Binder swaps against a DUF4274 domain protein from Acinetobacter

The target is a DUF4274 domain-containing protein from Acinetobacter, and the sequence used here may be one domain of it. The binder is a single chain of 84 residues. Everything below, shapes and outcomes alike, comes from a structure prediction model; no assay has measured any of it.

Target sequence: MQQLELLIQFVWSEYLHQASSEDLYQSVISCNWDSNNQLLDWIIQDQTVDRAVLLAVYWMSDPTFAKQYLNRDEFLAKDSWYVNTFDFIENLEEKYIRGFWYKNEIAFNPAHDQDGIDWTMTYDKSKVLRPIPEQMCIALAGKKNVSQCRFSGRSDGVMEL

Starting binder sequence: MRFIPQPPTARERRFLERLRRELEERARRFFGDRARAEIFEYPGMTEIILRVDGLPVLQVMLVTGEHEKYFRVREIPAEEWRRR

Predicted structure:
């Protein structure tokens, strides 16, 4: 329903304008992205979002997926079901490299995040037709380390029994 | 580690009450006096429920725990409210 979509957009906008970088980081990385697409849509458009949020989203979205295709036309011919994912990853990458997001309060290393996860370990240059740009591999040295609270069973944001 | 509920901060409560009021006001632009938004606070979770004609249609949720805090918004499908 279009009216409810406008209200949802308003609610996310109000949250994003007052959320700390730490709270937003935790909201983004701990939620089920398939159920919260509007959150991802808003953060990609808001220049004031911390770069660590965007870099974490990039690496957690499996960026090598888009790199297996020579270009968008080849992707559409082979895998069009995932065009929104393809476009999201490519758009985020382009905007990140051009400096669309300028804040960096949170530390994030894609090869060694706060929980010790190496998000880059599945990247294999021999398996892709286009490389992941070096700019996406640079660790962010923000002054704050944010707990990810990676507990079992909380992937959907609902408190478990 | 398990989820350890925490109450929202005073700042978070003020934000949620302002959001409730503004959400209700905007919803009334579409639905008139049939729209009402209410806050409910539980251990570790506070929610705003928007109702139209007494039927819940939108949930806004702030989860607050010792180690985590996150915000959610979802539309409540008609099938779900019939089972309540």
């Amino acid at each position: 329903m279009q009216q409810l979509e406008l209200l949802i957009q308003f609610v996310w906008s109000e949250y994003l304008h007052q959320a700390s970088s730490e709270d937003l980081y935790q909201s983004v990385i701990s939620c089920n992205w398939d159920s919260n697409n509007q959150l991802l849509d808003w953060i990609i458009q808001d220049q004031t979002v911390d770069r660590a949020v965007l870099l974490a989203v990039y690496w957690m979205s499996d960026p090598t997926f888009a790199k297996q295709y020579l270009n968008r036309d080849e992707f559409l011919a082979k895998d069009s079901w995932y065009v929104n994912t393809f476009d999201f990853i490519e758009n985020l990458e382009e905007k990140y490299i051009r400096g669309f997001w300028y804040k960096n309060e949170i530390a994030f290393n894609p090869a060694h995040d706060q929980d010790g996860i190496d998000w880059t370990m599945t990247y294999d240059k021999s398996k892709v037709l286009r490389p992941i740009p070096e700019q996406m591999c640079i660790a962010l040295a923000g002054k704050k380390n944010v707990s990810q609270c990676r507990f079992s069973g909380r992937s959907d944001g609902v408190m478990e029994l | 580690m398990r989820f350890i509920p925490q109450p929202p901060t005073a700042r978070e409560r003020r934000f949620l009450e302002r959001l409730r009021r503004e959400l209700e006001e905007r919803a009334r632009r579409f639905f008139g006096d049939r729209a009402r938004a209410e806050i409910f606070e539980y251990p570790g979770m506070t929610e705003i429920i928007l109702r139209v004609d007494g039927l819940p249609v939108l949930q806004v949720m702030l989860v607050t725990g010792e180690h985590e805090k996150y915000f959610r918004v979802r539309e409540i499908p008609a099938e779900e409210w019939r089972r309540r």

The site on the target is mostly helical. Target residues L4, L6, L7, I8, F10, V11, W12 and Y15 give it a greasy face, while Q18, D23, Q26, S27 and S30 make a more polar stretch. Loops add C31, N32 and N36 on one side and N145 to C149 on another. The starting binder lays helix 1 and strands 3 and 4 over this surface. Binder L19, L23 and F30 sit on the greasy helices, as do V57, L58 and V60, and binder F71 reaches target V11, W12 and Y15. In each step, a swap is made on the parent, the best design so far, and replaces it only if predicted binding improves.

Step 1. The swap is F40H/L55R. Binder F40 is in strand 1 and L55 in strand 3, and neither has a steady contact with the target. Gain, loss or no change in predicted binding from F40H/L55R?

Result: No change is predicted, and the parent stays. H40 and R55 don't touch the target either. Both swaps put polar side chains where greasy ones were, away from the interface, which probably explains the small effect.

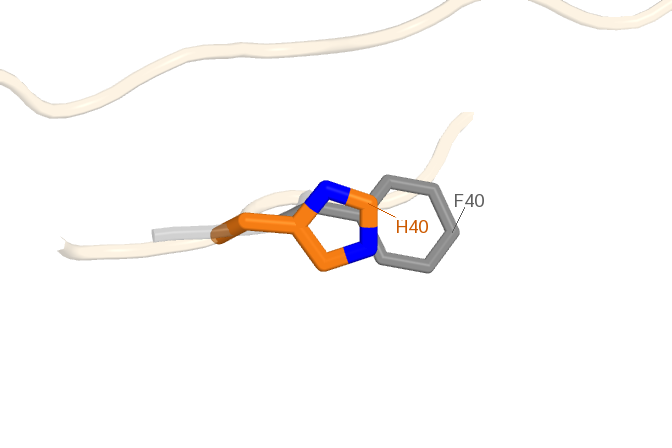
Close-up of F40H, with the old side chain in gray and the new one in orange; target residues would be blue, but none is close enough to be drawn. Each close-up shows one of several predicted models, with close polar atoms joined by dashes; the discussion ignores those that don't recur across predictions.

Step 2. The swap is G44L, in a binder loop. G44 has no steady contact with the target. Would G44L hurt how this binder is predicted to stick to the target?

Result: Yes, it's predicted to hurt, and the parent stays. L44 makes no contact itself, but the whole binder shifts. Binder R11 gains a salt bridge with target D23, while H67 loses its backbone H-bond to Q26, E68 leaves C149, and R72 loses its H-bond to the backbone of S30. Leucine is far bulkier than glycine, so the loop may have no room for it.

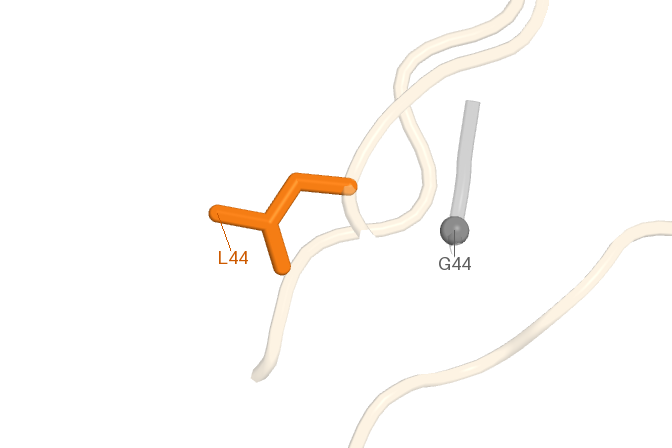
Close-up of G44L, with no target residue close enough to be drawn.

Step 3. The swap is P43E, next door in the same loop. P43 doesn't touch the target. What does P43E do to predicted binding?

Result: Nothing notable; binding is expected to hold steady, and the parent stays. E43 is also clear of the target, so its new charge likely has little to act on.

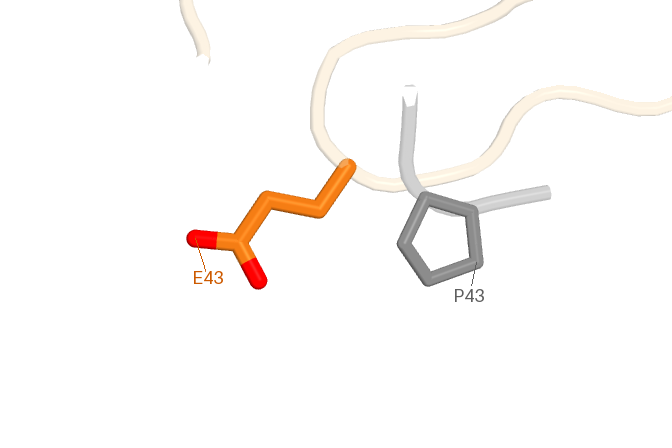
Close-up of P43E, with no target residue close enough to be drawn.

Step 4. The swap is F30W/R72V. Binder F30, in helix 1, rests on target Q3, L6 and L7. Binder R72, in strand 4, lies against C31 and makes an H-bond to the backbone of S30. What's the predicted binding outcome of F30W/R72V?

Result: No meaningful shift is predicted, and the parent stays. W30 covers the same three target residues, as one large aromatic side chain replacing another might. V72 gives up both of the arginine's contacts and only grazes G157, so those contacts may not count for much, though the two changes aren't separated.

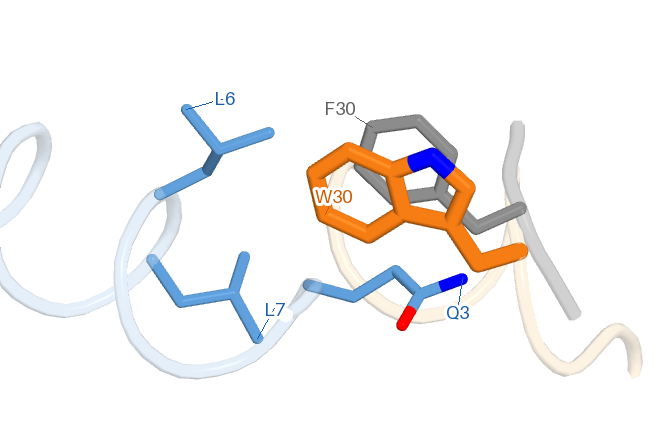
Close-up of F30W, with target Q3, L6 and L7.

Step 5. The swap is E75Y, in strand 4. Binder E75 lies against target L4. Is the E75Y variant worth pursuing for predicted binding?

Result: Not for binding; it's predicted to be unchanged, and the parent stays. Y75 keeps L4, adds I8 and makes an H-bond to E5. Nearby, binder F31 trades target M1 for L4. The contacts look richer, and they don't explain why no gain follows.

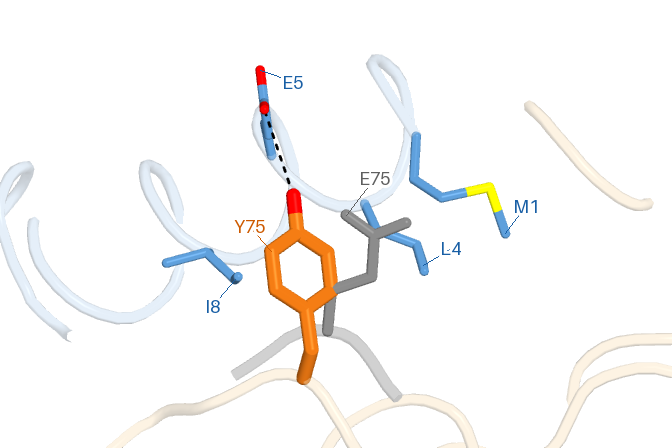
Close-up of E75Y, with target M1, L4, E5 and I8.

Step 6. The swap is M1Q/R11Y. Binder M1, at the start of the chain, has no steady contact, and R11, in helix 1, only brushes target Q18. Gain, loss or no change in predicted binding from M1Q/R11Y?

Result: No change is predicted, and the parent stays. Y11 makes an H-bond to Q18, and binder Y70 now reaches C149, while Q1 stays free. One polar link at this spot may simply add little.

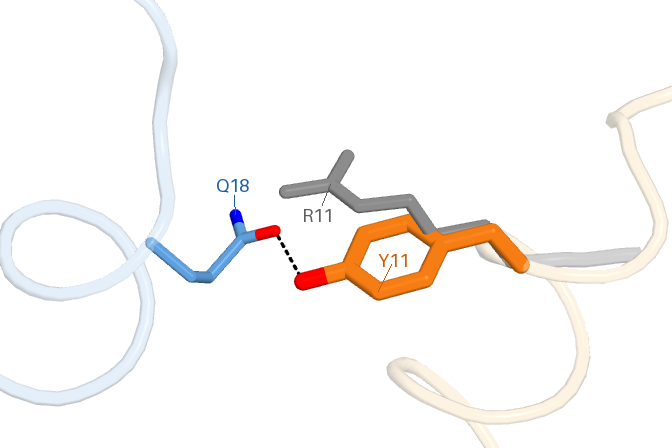
Close-up of R11Y, with target Q18.

Step 7. The swap is K69S/Y70F, in strand 4. Binder K69 lightly grazes target D23, Q26 and S27, and Y70 sits on S27. Would K69S/Y70F hurt how this binder is predicted to stick to the target?

Result: No, it should help, according to the prediction, and this design becomes the parent. The binder shifts. F70 now lies against Q26, S27, S30, C149 and F151, and S69 makes a backbone H-bond to Q26, while R72 loses S30 and C31. Without its hydroxyl, the ring at 70 is greasier, which may suit C149 and F151. The two changes come together, so neither can claim the gain.

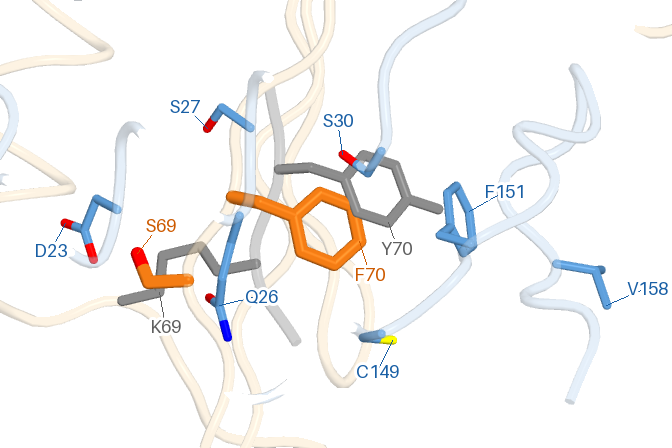
Close-up of K69S/Y70F, with target Q26, S27, S30, C149 and F151 among the residues drawn.

Step 8. The swap is E22T/A27S, in helix 1. Binder E22 rests on target F10 but sits near E14, which has the same negative charge. Binder A27 only grazes L7. What does E22T/A27S do to predicted binding?

Result: Nothing notable; binding is predicted to hold steady, and the parent stays. T22 keeps F10 and S27 settles on L7. Binder R26 also reaches L7, and R72 regains S30 and C31. Removing the charge clash with E14 seems to matter little here.

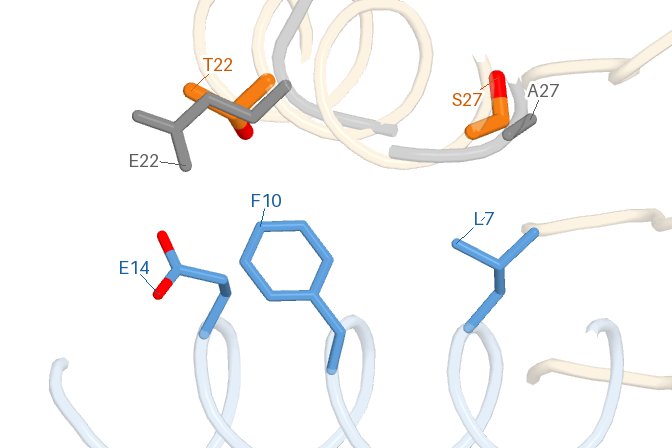
Close-up of E22T/A27S, with target L7, F10 and E14.

Step 9. The swap is F71T, in strand 4. Binder F71 covers target V11, W12 and Y15, and its backbone makes an H-bond to S27. What's the predicted binding outcome of F71T?

Result: A large reduction is predicted, and the parent stays. T71 keeps only Y15, and the binder shifts. Binder F15 loses Y15, and F70 loses S27 and S30. Threonine is smaller and more polar than phenylalanine, so it likely fills this greasy spot poorly.

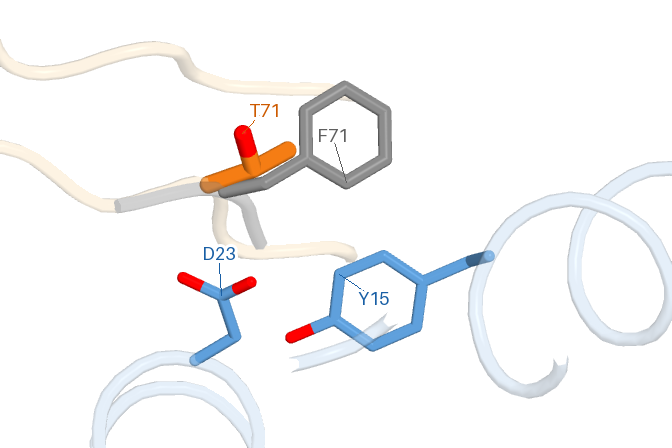
Close-up of F71T, the old binder laid onto the new pose, with target Y15 and D23.

Step 10. The swap is F15Y/E68R. Binder F15, in helix 1, lies against target E14, Y15 and Q18. Binder E68, in a loop, makes an H-bond to S147 and rests on C149. Is the F15Y/E68R variant worth pursuing for predicted binding?

Result: No, it's predicted to bind worse, and the parent stays. The binder shifts. Y15 on the binder touches Q18 and F151, while R68 moves to Q26 and gives up S147 and C149. Binder P7 and E12 pick up contacts with R150, and E12 also meets F151. Losing the glutamate's link to S147 may be part of the cost, but this step can't say which change is to blame.

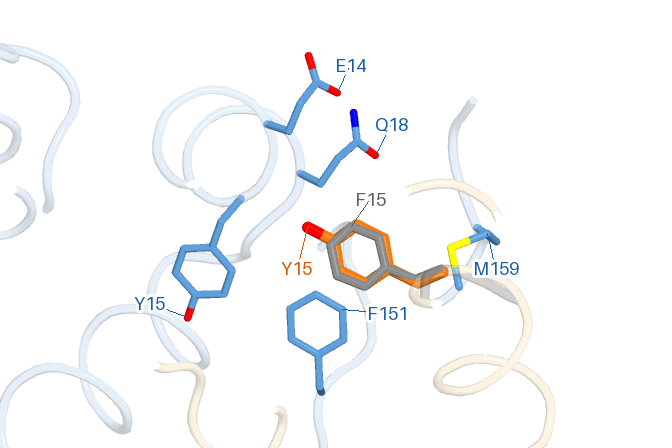
Close-up of F15Y, the old binder laid onto the new pose, with target E14, Y15, Q18, F151 and M159.

Step 11. The swap is L19F/L23H, in helix 1. Binder L19 lies against target V11 and E14, and L23 against L7 and V11. Gain, loss or no change in predicted binding from L19F/L23H?

Result: A large loss is predicted, and the parent stays. The model no longer settles on a dependable placement for the binder, so there are no new contacts to read. Histidine is more polar than leucine and probably suits the greasy L7 and V11 less well, but the share of each change is unknown.

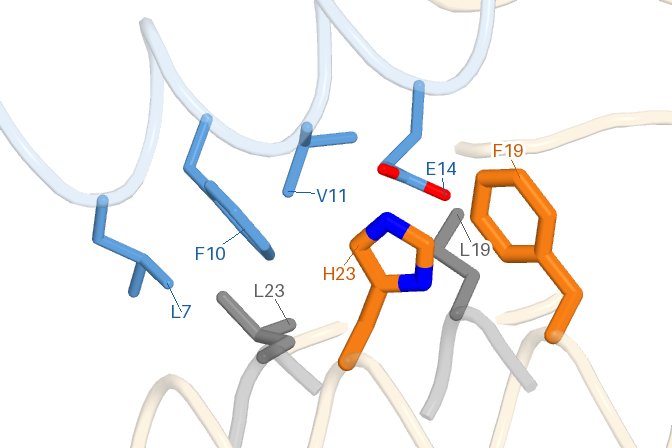
Close-up of L19F/L23H, with target L7, F10, V11 and E14.

Step 12. The swap is F15Y alone. Binder F15 again starts on target E14, Y15 and Q18. Would F15Y hurt how this binder is predicted to stick to the target?

Result: No, likely no real effect, by the prediction, and the parent stays. The new tyrosine keeps only Q18. Binder A27 gains L7 and L19 loses V11. The two side chains are both aromatic and close in size, which may be why the swap is tolerated. It also points to E68R as the likelier source of the loss in step 10.

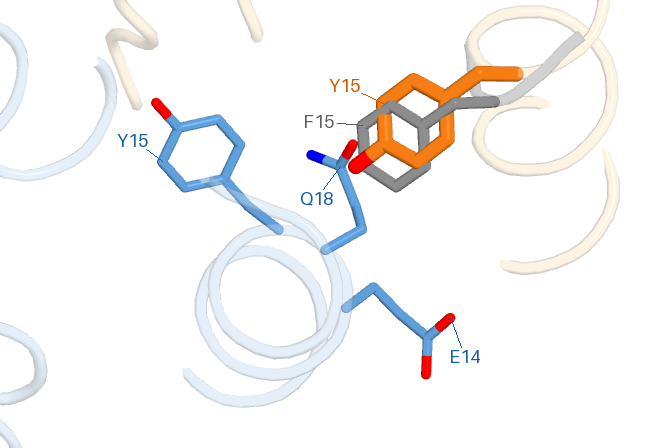
Close-up of F15Y, with target E14, Y15 and Q18.

Step 13. The swap is E22K, in helix 1. Binder E22 rests on target F10, with the like charge of E14 nearby. What does E22K do to predicted binding?

Result: Nothing notable; binding is predicted to hold steady, and the parent stays. K22 keeps F10 and forms a salt bridge with E14. Binder A27 gains L7, and R72 regains its H-bond to the backbone of S30. Opposite charges should attract, yet no benefit shows, and the contacts don't say why.

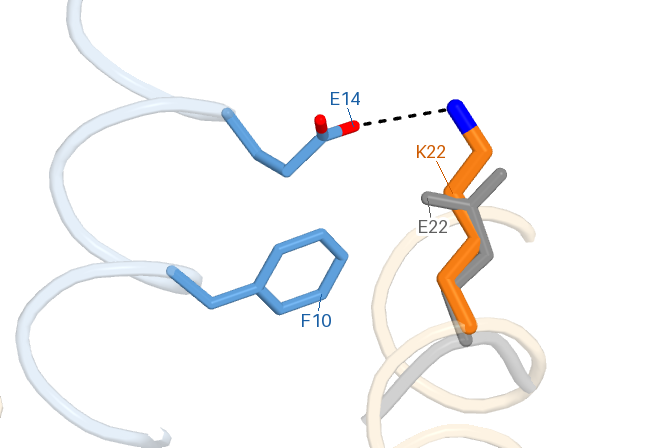
Close-up of E22K, with target F10 and E14.

Step 14. The swap is M61R, in strand 3. Binder M61 has no steady contact with the target. What's the predicted binding outcome of M61R?

Result: An improvement is predicted, and this design becomes the parent. R61 doesn't touch the target steadily either. The new contacts are at the start of the binder chain, where M1 reaches target N145 and R2 reaches Q148. How a change at 61 would lead to them isn't clear from the contacts.

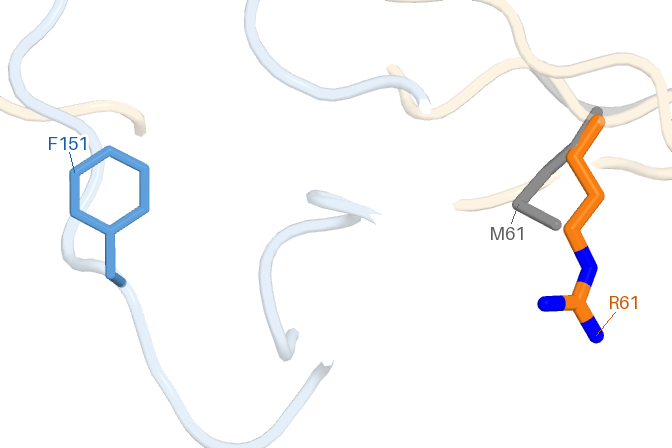
Close-up of M61R, with target F151.

Step 15. The swap is R26N/F70H. Binder R26, in helix 1, lies against target F10. Binder F70, in strand 4, covers Q26, S27, S30 and M159. Is the R26N/F70H variant worth pursuing for predicted binding?

Result: No, it's predicted to bind far worse, and the parent stays. N26 keeps F10. H70 keeps Q26, S27 and S30 and adds an H-bond to S30, but loses M159. Binder M1 lets go of N145, V146 and Q148, even as R11 gains a salt bridge with D23 and S69 a backbone H-bond to Q26. Histidine is more polar than phenylalanine, which may cost more than its new H-bond returns, though R26N could share the blame.

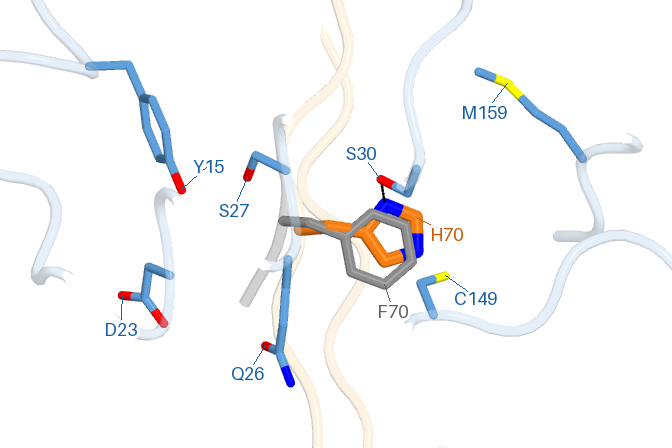
Close-up of F70H, with target Q26, S27, S30, C149 and M159 among the residues drawn.

Step 16. The swap is F71L/R72D, in strand 4. Binder F71 covers target V11, W12 and Y15, with a backbone H-bond to S27, and R72 forms a salt bridge with D156. Gain, loss or no change in predicted binding from F71L/R72D?

Result: A gain is predicted, and this design becomes the parent. L71 keeps W12, Y15 and the backbone H-bond to S27, but loses V11. D72 lies against C31 and makes H-bonds to N36 and to the backbone of N32. Elsewhere, binder F3 reaches Q26, L62 reaches Y15 and S69 makes a backbone H-bond to Y15, while R2 leaves Q148. Leucine stays greasy where threonine didn't, which may be why position 71 accepts it. The two changes aren't separated.

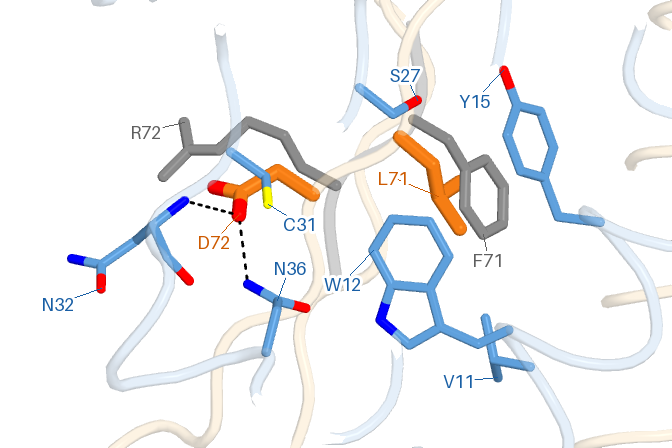
Close-up of F71L/R72D, with target V11, W12, Y15, S27, C31, N32 and N36.

The last parent is the best design overall. It carries K69S, Y70F, M61R, F71L and R72D, and is predicted to bind far better than the start.

Final binder sequence: MRFIPQPPTARERRFLERLRRELEERARRFFGDRARAEIFEYPGMTEIILRVDGLPVLQVRLVTGEHESFLDVREIPAEEWRRR

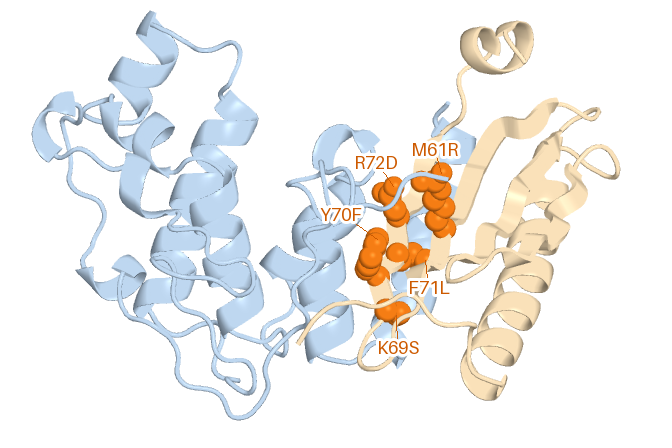
The whole final complex, with the target in pale blue, the binder in pale orange, and the side chains that differ from the start as orange spheres.

What does this target want from a binder? The predictions favor greasy side chains over its greasy helices. Binder L19 and L23 are best left as leucines, since changing both is predicted to cost a great deal. Position 71 wants a sizeable greasy side chain: phenylalanine and leucine both serve, and threonine doesn't. Position 30 takes phenylalanine or, it seems, tryptophan. Position 70 favors phenylalanine, with tyrosine and histidine each doing worse in paired swaps.

Polar side chains fit at the edges. Aspartate at 72 suits the loop with C31, N32 and N36, judging by its contacts, and serine at 69 sits well beside D23 and Q26, though both arrived with a partner. Glutamate at 68 is worth keeping for S147, and arginine there is best avoided. Positions 15, 22 and 75 are forgiving in the swaps tried, so added contacts there promise little.

Residues off the interface deserve care too. The predictions favor keeping glycine at 44 and placing arginine at 61, although neither residue touches the target. A new contact is a clue to better binding, not a guarantee of it.